# Substitutions in a nanobody directed at YlqD

The target is the YlqD protein from Bacillaceae, possibly a single domain of it.

Target sequence: MKIIKKIAVKQVLTEESKRVISHKLQFEGSQLRKECEQLLFEMKKAERSTKGKFNALRTSFLKEIERREAKLKSIEFQLEQLEIVPLGTEIKESEVEAILEIKEGDHWDKIAKEIIVENGIVKEIRRG

Starting nanobody, numbered sequentially along the chain: EVQLVESGGGLVQAGGSLRLSCVASGITIDNKVMAWYRQPPGNERDWVATITARHTIYADSVKGRFTVSRDNAKNTLYLQMNSLEPEDTATYYCWDNSRNIWGQGTLVTVSS

The predicted pose of the binder on its target:
């Protein structure tokens, strides 16, 4: 019988993967900052057209700013953690769905649990 | 229960200063989008200033005279009002964007 199970994919932190993760986080942060600047500009423009009256459009822009600023705070925390965490640490990067074959007598706790990747190479398929 | 409670209003002469406080309970104001509005006598509520996690923005009529800030340890939003003019006379309201919650307001009267 075949089943589908979600398997964690963890990346071993190396100098190279740290560099790659940091660059991705910095790029995403840069994009979010630009989006916030645009939202603030549009909100200020809307303020002029409504002469300061409260309206749903302003509220919508403010919600979008709030969401992006929360993501920025999360990114900043992850960049700080990346500087502290020792090389060799396994960081959960993603999940994949795996098709597993099971039969009567199999140990449920021994099926595939995690995939460990180091510098683009599957280092280990960890079983429970 | 979420509540916003304004204080610090009063009577002040033109050219004077006041600091308004808005104490929040039931929510944490850290990184929240919040604002000050004011309602002049017999008029609709007007936007004054907004604070986000990273920015402050002001209505043109108060820019350079008013400053919005917050103290996360006290869970309090502030409005520092300098160089007050009679046209600043209004009931001032604190507002939280995410829950659309208003305070009860604090009256500011600026005499000439």

All structures and binding outcomes here are computed predictions, not experimental measurements.

## Design 1: R54K

Binder R54, in CDR2, lies against target E69 and L72, hydrogen-bonds to E69 through its backbone and forms a salt bridge with E76, but sits near the like-charged R33. With lysine, the nanobody is predicted to bind more weakly than the starting sequence, which remains the reference. No reliable pose emerges, so keeping the positive charge appears insufficient.

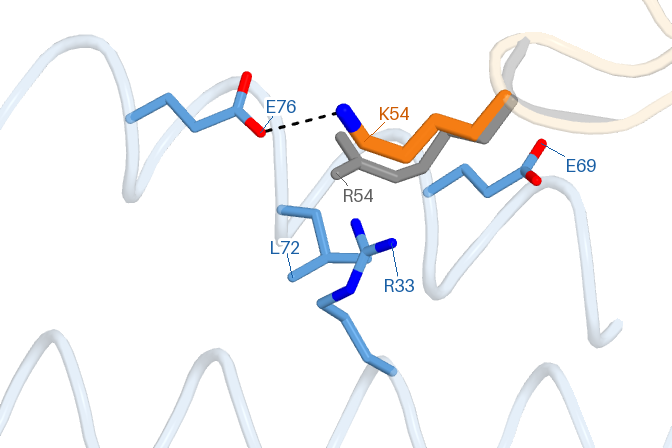
R54K beside target R33, E69, L72 and E76, with the old side chain gray, the new one orange and target residues blue. These views use one predicted model apiece and draw its polar contacts as dashes; some don't hold up in repeat predictions, and the text doesn't count them.

## Design 2: T52Y

In CDR2, binder T52 touches target I65 and hydrogen-bonds to E69. The modelled interaction gets much weaker with tyrosine, and the nanobody's placement becomes uncertain. The ring may be too large for a site where threonine holds a hydroxyl close to the helix.

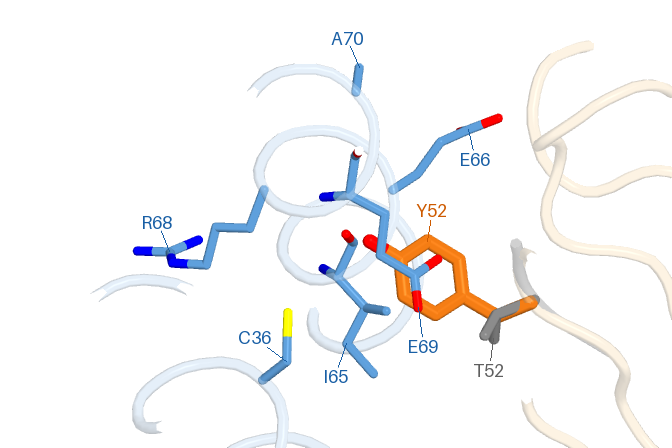
T52Y overlaid on the earlier pose, near target I65, E66 and E69.

## Design 3: K32Y/I57L

Binder K32, in CDR1, grazes target E66, while I57, in CDR2, rests on target L40 and M43. The pair is predicted to be strongly deleterious. Without a dependable pose, neither substitution can be singled out.

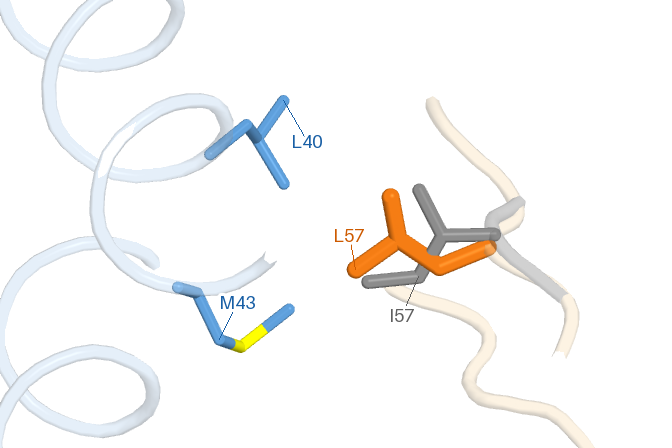
I57L overlaid on the earlier pose, with target L40 and M43.

## Design 4: R54V/N97L

This design replaces binder R54, which bridges to target E76, and N97, a CDR3 residue touching target L62. It is predicted to bind far worse and has no settled pose. Both new side chains are nonpolar, but their effects cannot be separated.

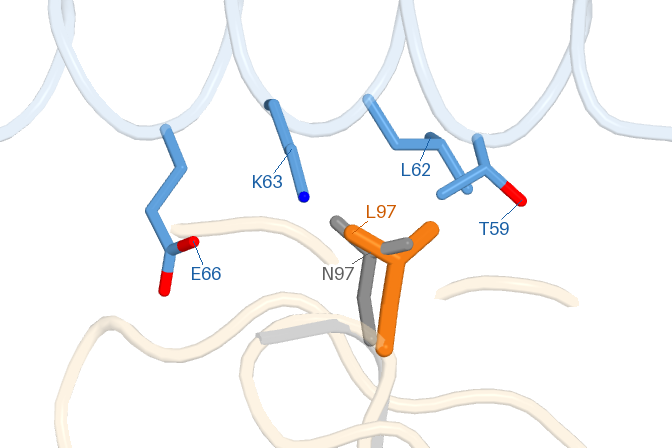
N97L overlaid on the earlier pose, near target T59, L62, K63 and E66.

## Design 5: A53Y

Binder A53, in CDR2, contacts target E69 and hydrogen-bonds to it through the backbone. Tyrosine is predicted to bind more tightly, and this design becomes the reference.

Y53 keeps the E69 contacts, extends along target K73 and E76, and hydrogen-bonds to E76. Its ring probably benefits from covering the hydrocarbon stems of these charged residues while offering a polar tip. Elsewhere, binder V33 gains a backbone hydrogen bond to target E66, although binder H55 and Y58 lose their bonds to target E69 and K44, respectively.

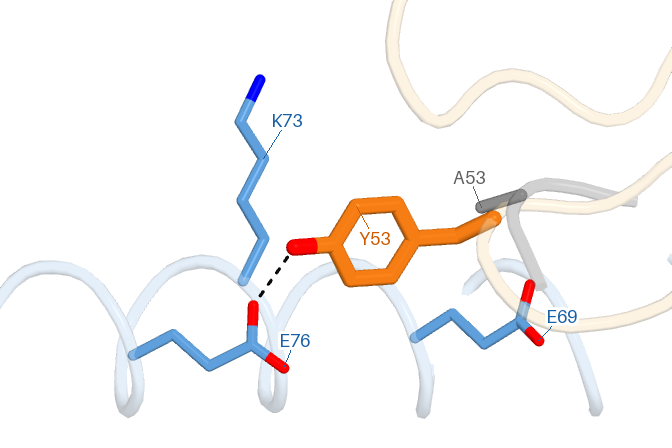
A53Y with target E69, K73 and E76.

## Design 6: Y53N

Asparagine replaces binder Y53, which spans target E69, K73 and E76. The prediction scores below the reference. The nanobody adopts a different pose in which N53 has no lasting target contact, suggesting that a short polar group cannot supply the ring's reach and surface.

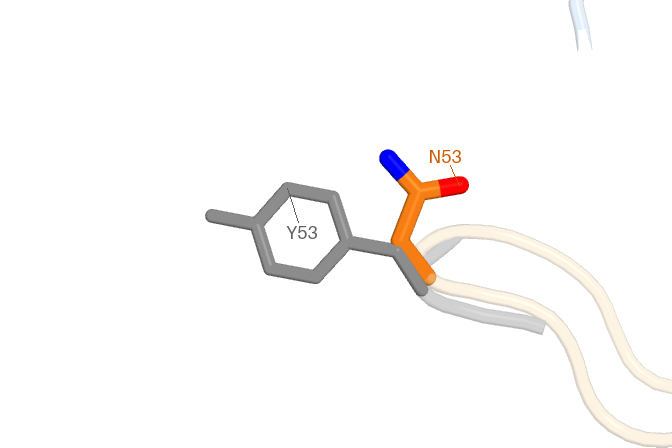
Y53N with the earlier binder overlaid on the new pose, and no target residue near enough to draw.

## Design 7: K32S

Binder K32 only brushes target E66. Serine is predicted to be neutral and is not kept. S32 is just as peripheral, so the lysine's charge probably contributes little. A salt bridge between binder D46 and target K53 and a backbone bond between binder W47 and target G52 appear without a net gain.

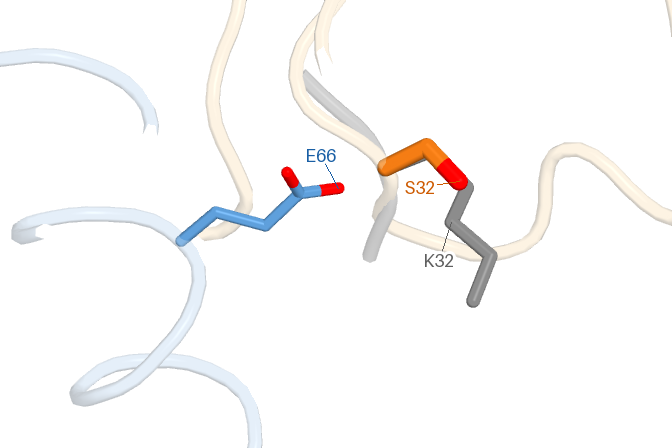
K32S beside target E66.

## Design 8: V33I/Y53A

Binder V33, in CDR1, sits against target L62 and E66, and binder Y53 covers target E69, K73 and E76. The modelled interaction gets weaker. The pose shifts, neither new residue holds a steady contact, and binder D30 and N31 let go of target K73. Undoing the favorable tyrosine could account for this, leaving the effect of isoleucine unresolved.

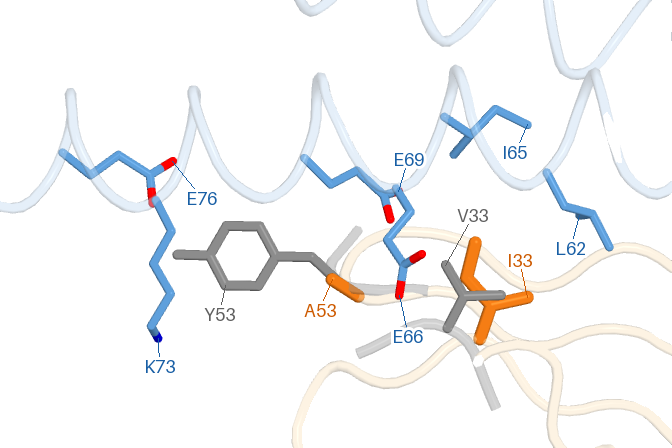
V33I/Y53A with target L62, I65, E66, E69, K73 and E76.

## Design 9: T52A

Alanine replaces binder T52, which touches target I65 and hydrogen-bonds to E69. Predicted binding is much worse, with no trustworthy pose. Together with T52Y, this suggests that the site needs both compact size and a hydroxyl placed for E69.

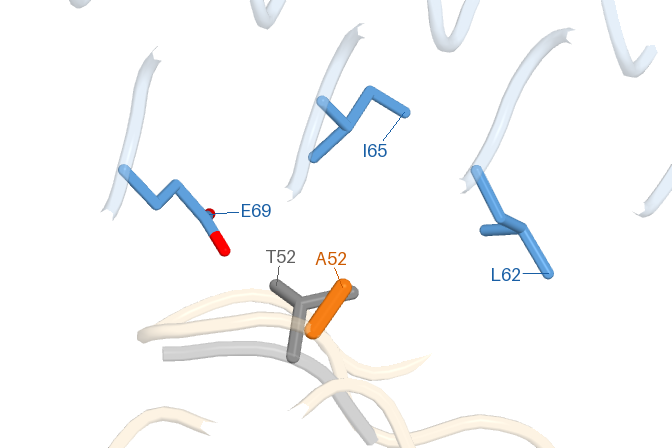
T52A overlaid on the earlier pose, near target L62, I65 and E69.

## Design 10: H55N

Binder H55, in CDR2, leans on target L40. Asparagine is predicted to be strongly deleterious. N55 still reaches L40, and binder W47 gains contact with target E47, so the contacts do not explain the drop.

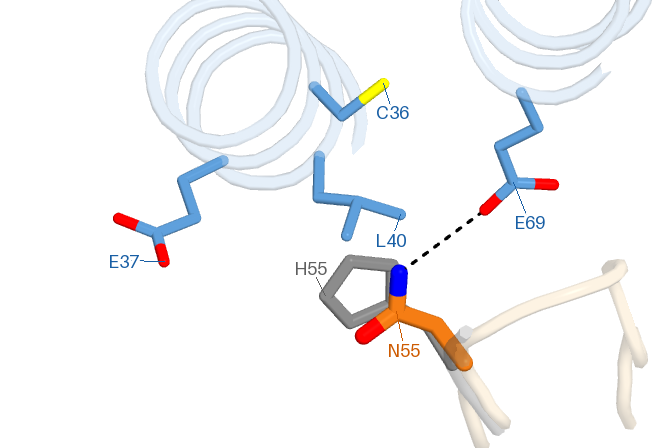
H55N among target C36, E37, L40 and E69.

## Design 11: V33K

Binder V33 nestles against target L62 and E66, with its backbone bonded to E66. With lysine, the nanobody is predicted to bind far more weakly and cannot be placed reliably. Despite the nearby glutamate, a long charged chain probably fits poorly against L62.

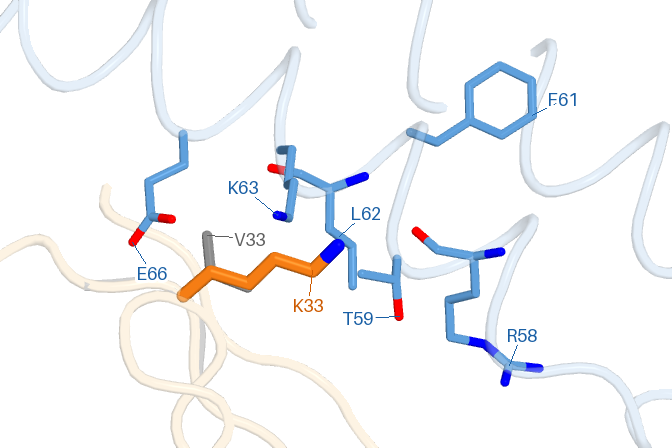
V33K overlaid on the earlier pose, near target R58, L62, K63 and E66.

## Design 12: R54L

In the current reference, binder R54 contacts target E69 and presses against the like-charged target R33, without its original bridge to E76. Leucine is predicted to be beneficial, making A53Y/R54L the reference.

L54 keeps the packing and backbone bond to E69. Relief of repulsion from R33 is a plausible reason, and lysine would not have offered it. The earlier valine also removed the charge, but it has a different shape, came with N97L and was tested while the E76 bridge was there to lose.

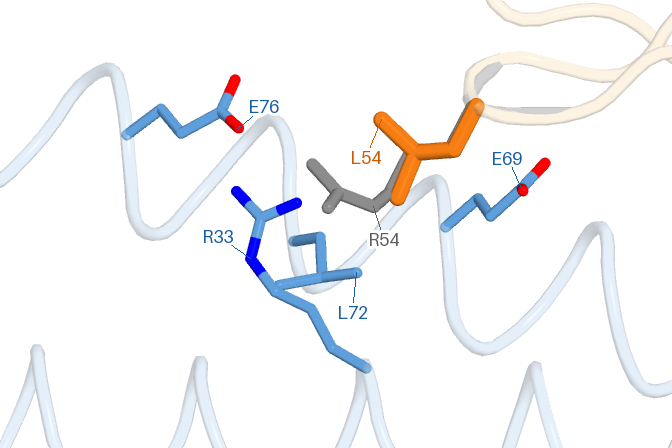
R54L with target R33, E69, L72 and E76.

## Design 13: H55Y

Tyrosine replaces binder H55 at its contact with target L40. The modelled interaction gets much weaker, and no convincing pose is found. The larger ring may be hard to accommodate in this background.

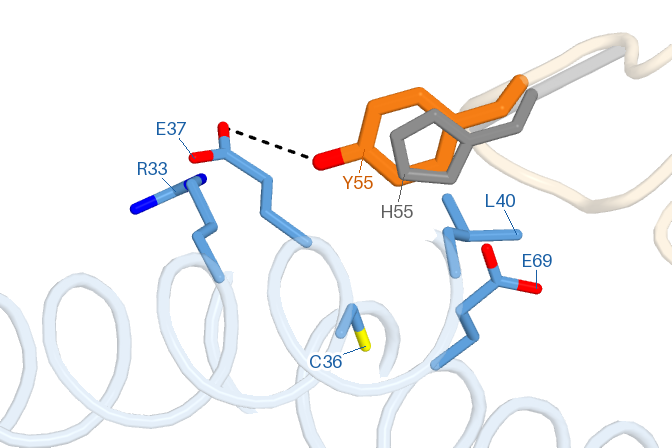
H55Y near target R33, C36, E37, L40 and E69.

## Design 14: I57L/N100K

Binder I57 rests on target L40, while N100, in CDR3, has no consistent target contact. The pair is predicted to bind better, and A53Y/R54L/I57L/N100K becomes the reference.

L57 stays on L40, and K100 just reaches target T59. Binder N97 now packs against T59 and hydrogen-bonds to its backbone, and framework R45 forms a backbone-to-backbone bond with target F54, though binder T52 leaves target I65. The gain may come from this reseating, with neither substitution isolated as its cause. Leucine at 57 is evidently tolerated here, unlike the combination in design 3.

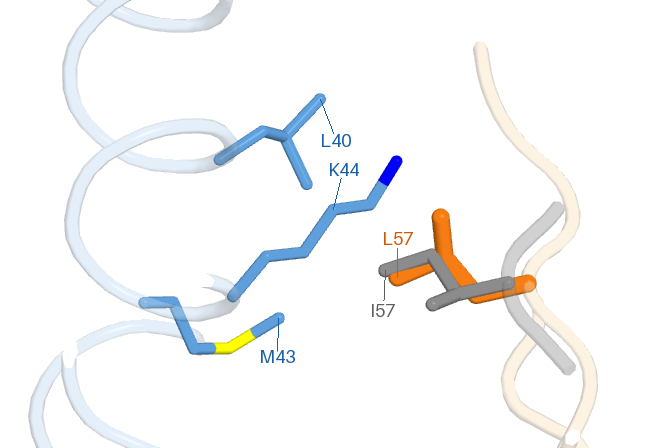
I57L with target L40, M43 and K44.

## Design 15: L57Y

Binder L57 makes a nonpolar contact with target L40. The tyrosine model scores below the reference. Y57 still touches L40, but binder H55 loses that contact and binder L54 loses its backbone bond to target E69. The bulkier ring probably displaces its CDR2 neighbors.

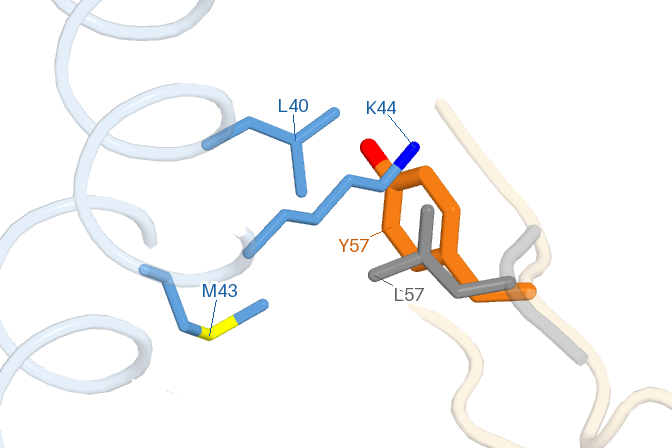
L57Y with target L40, M43 and K44.

## Design 16: H55Y

Binder H55 now hydrogen-bonds to target E37 as well as touching L40. In this background, tyrosine leaves predicted binding about unchanged, and the reference stands.

Y55 contacts target C36 and L40 and bonds to the backbone of E37, while binder L54 gains target C36 and L72. These gains may be offset in the framework, where Y37 and R45 lose their contacts with target F54, and W47 its backbone bond with target G52. The contrast with design 13 shows how much a prediction can depend on the surrounding sequence.

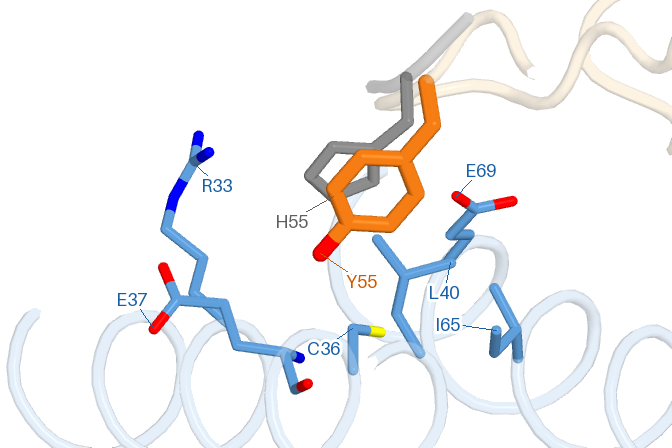
H55Y with target C36, E37, L40 and E69.

## Design 17: V33T/N97D

Binder V33 contacts target L62 and E66, and binder N97 packs against target T59 and L62 while bonding to the T59 backbone. The design is predicted to bind far more weakly.

T33 only skims E66, and D97 puts a negative charge near that glutamate. Binder S98 loses its hydrogen bond to E66, and binder R45 its bond to target F54. Repulsion and lost L62 packing are both plausible causes, and they cannot be told apart.

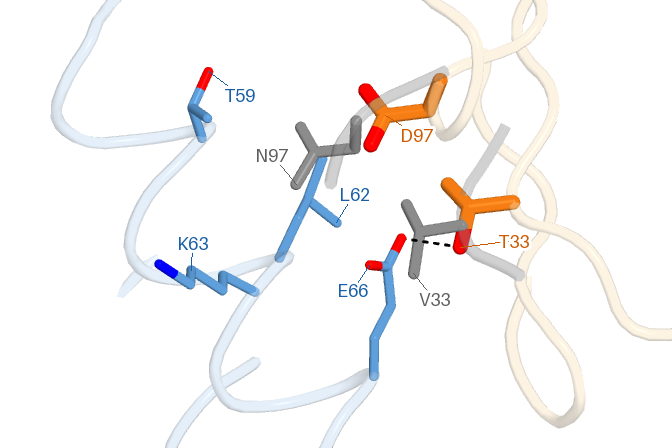
V33T/N97D with target T59, L62, K63 and E66.

## Design 18: S98R

Binder S98, in CDR3, hydrogen-bonds to target E66. Arginine is predicted to be neutral and is not carried forward. R98 lies along E66 and forms a salt bridge with it, but binder V33 loses its backbone bond to the same residue, so one interaction may simply replace another.

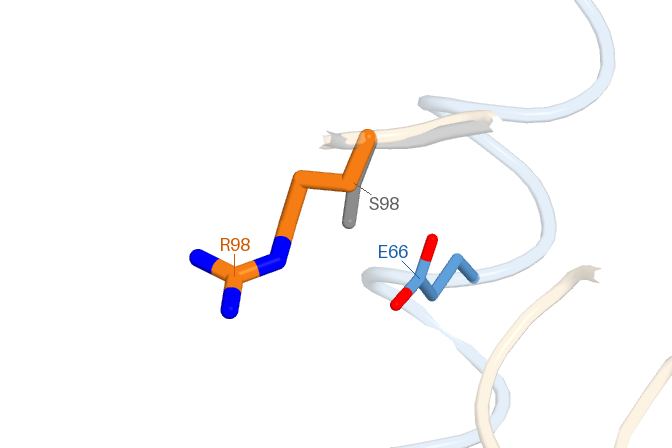
S98R beside target E66.

## The resulting nanobody

The best design overall is A53Y/R54L/I57L/N100K. It is predicted to bind far better than the starting nanobody, with moderate confidence in the modelled interface.

Final sequence: EVQLVESGGGLVQAGGSLRLSCVASGITIDNKVMAWYRQPPGNERDWVATITYLHTLYADSVKGRFTVSRDNAKNTLYLQMNSLEPEDTATYYCWDNSRKIWGQGTLVTVSS

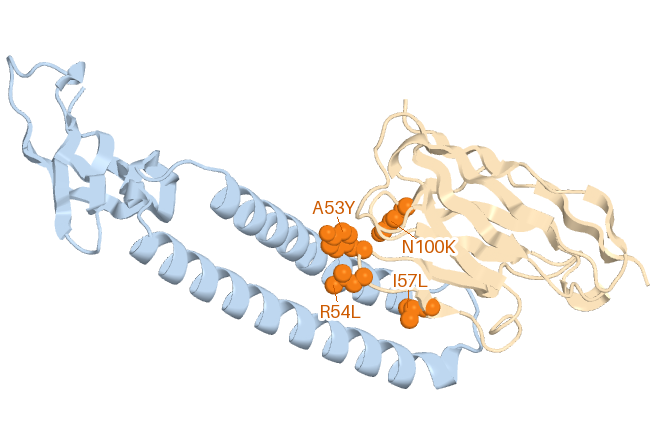
The final complex, with the target pale blue, the binder pale orange and the substituted side chains as orange spheres.

## What the predictions favor against YlqD

The predictions favor a CDR2 fitted closely around target E69. On the binder, this means threonine at 52 for a hydrogen bond, tyrosine at 53 to reach target K73 and E76, and, alongside that tyrosine, an uncharged leucine at 54 near target R33. Target L40 suits histidine at binder position 55 and an aliphatic side chain at 57. Tyrosine at 55 is at best neutral.

Target L62 and T59 are served by a compact nonpolar V33 and an uncharged, hydrogen-bonding N97 on the binder. Framework Y37, R45, D46 and W47 hold the target's G52–F54 loop, although these positions are never varied. Binder K100 is favored only as part of a pair, while positions 32 and 98 tolerate the alternatives tried.

The models argue against alanine or tyrosine at binder position 52, short side chains at 53, lysine at 33 or 54, asparagine at 55 and tyrosine at 57. An acidic residue near target E66 is also suspect, and an added salt bridge need not improve predicted binding when it displaces an existing bond.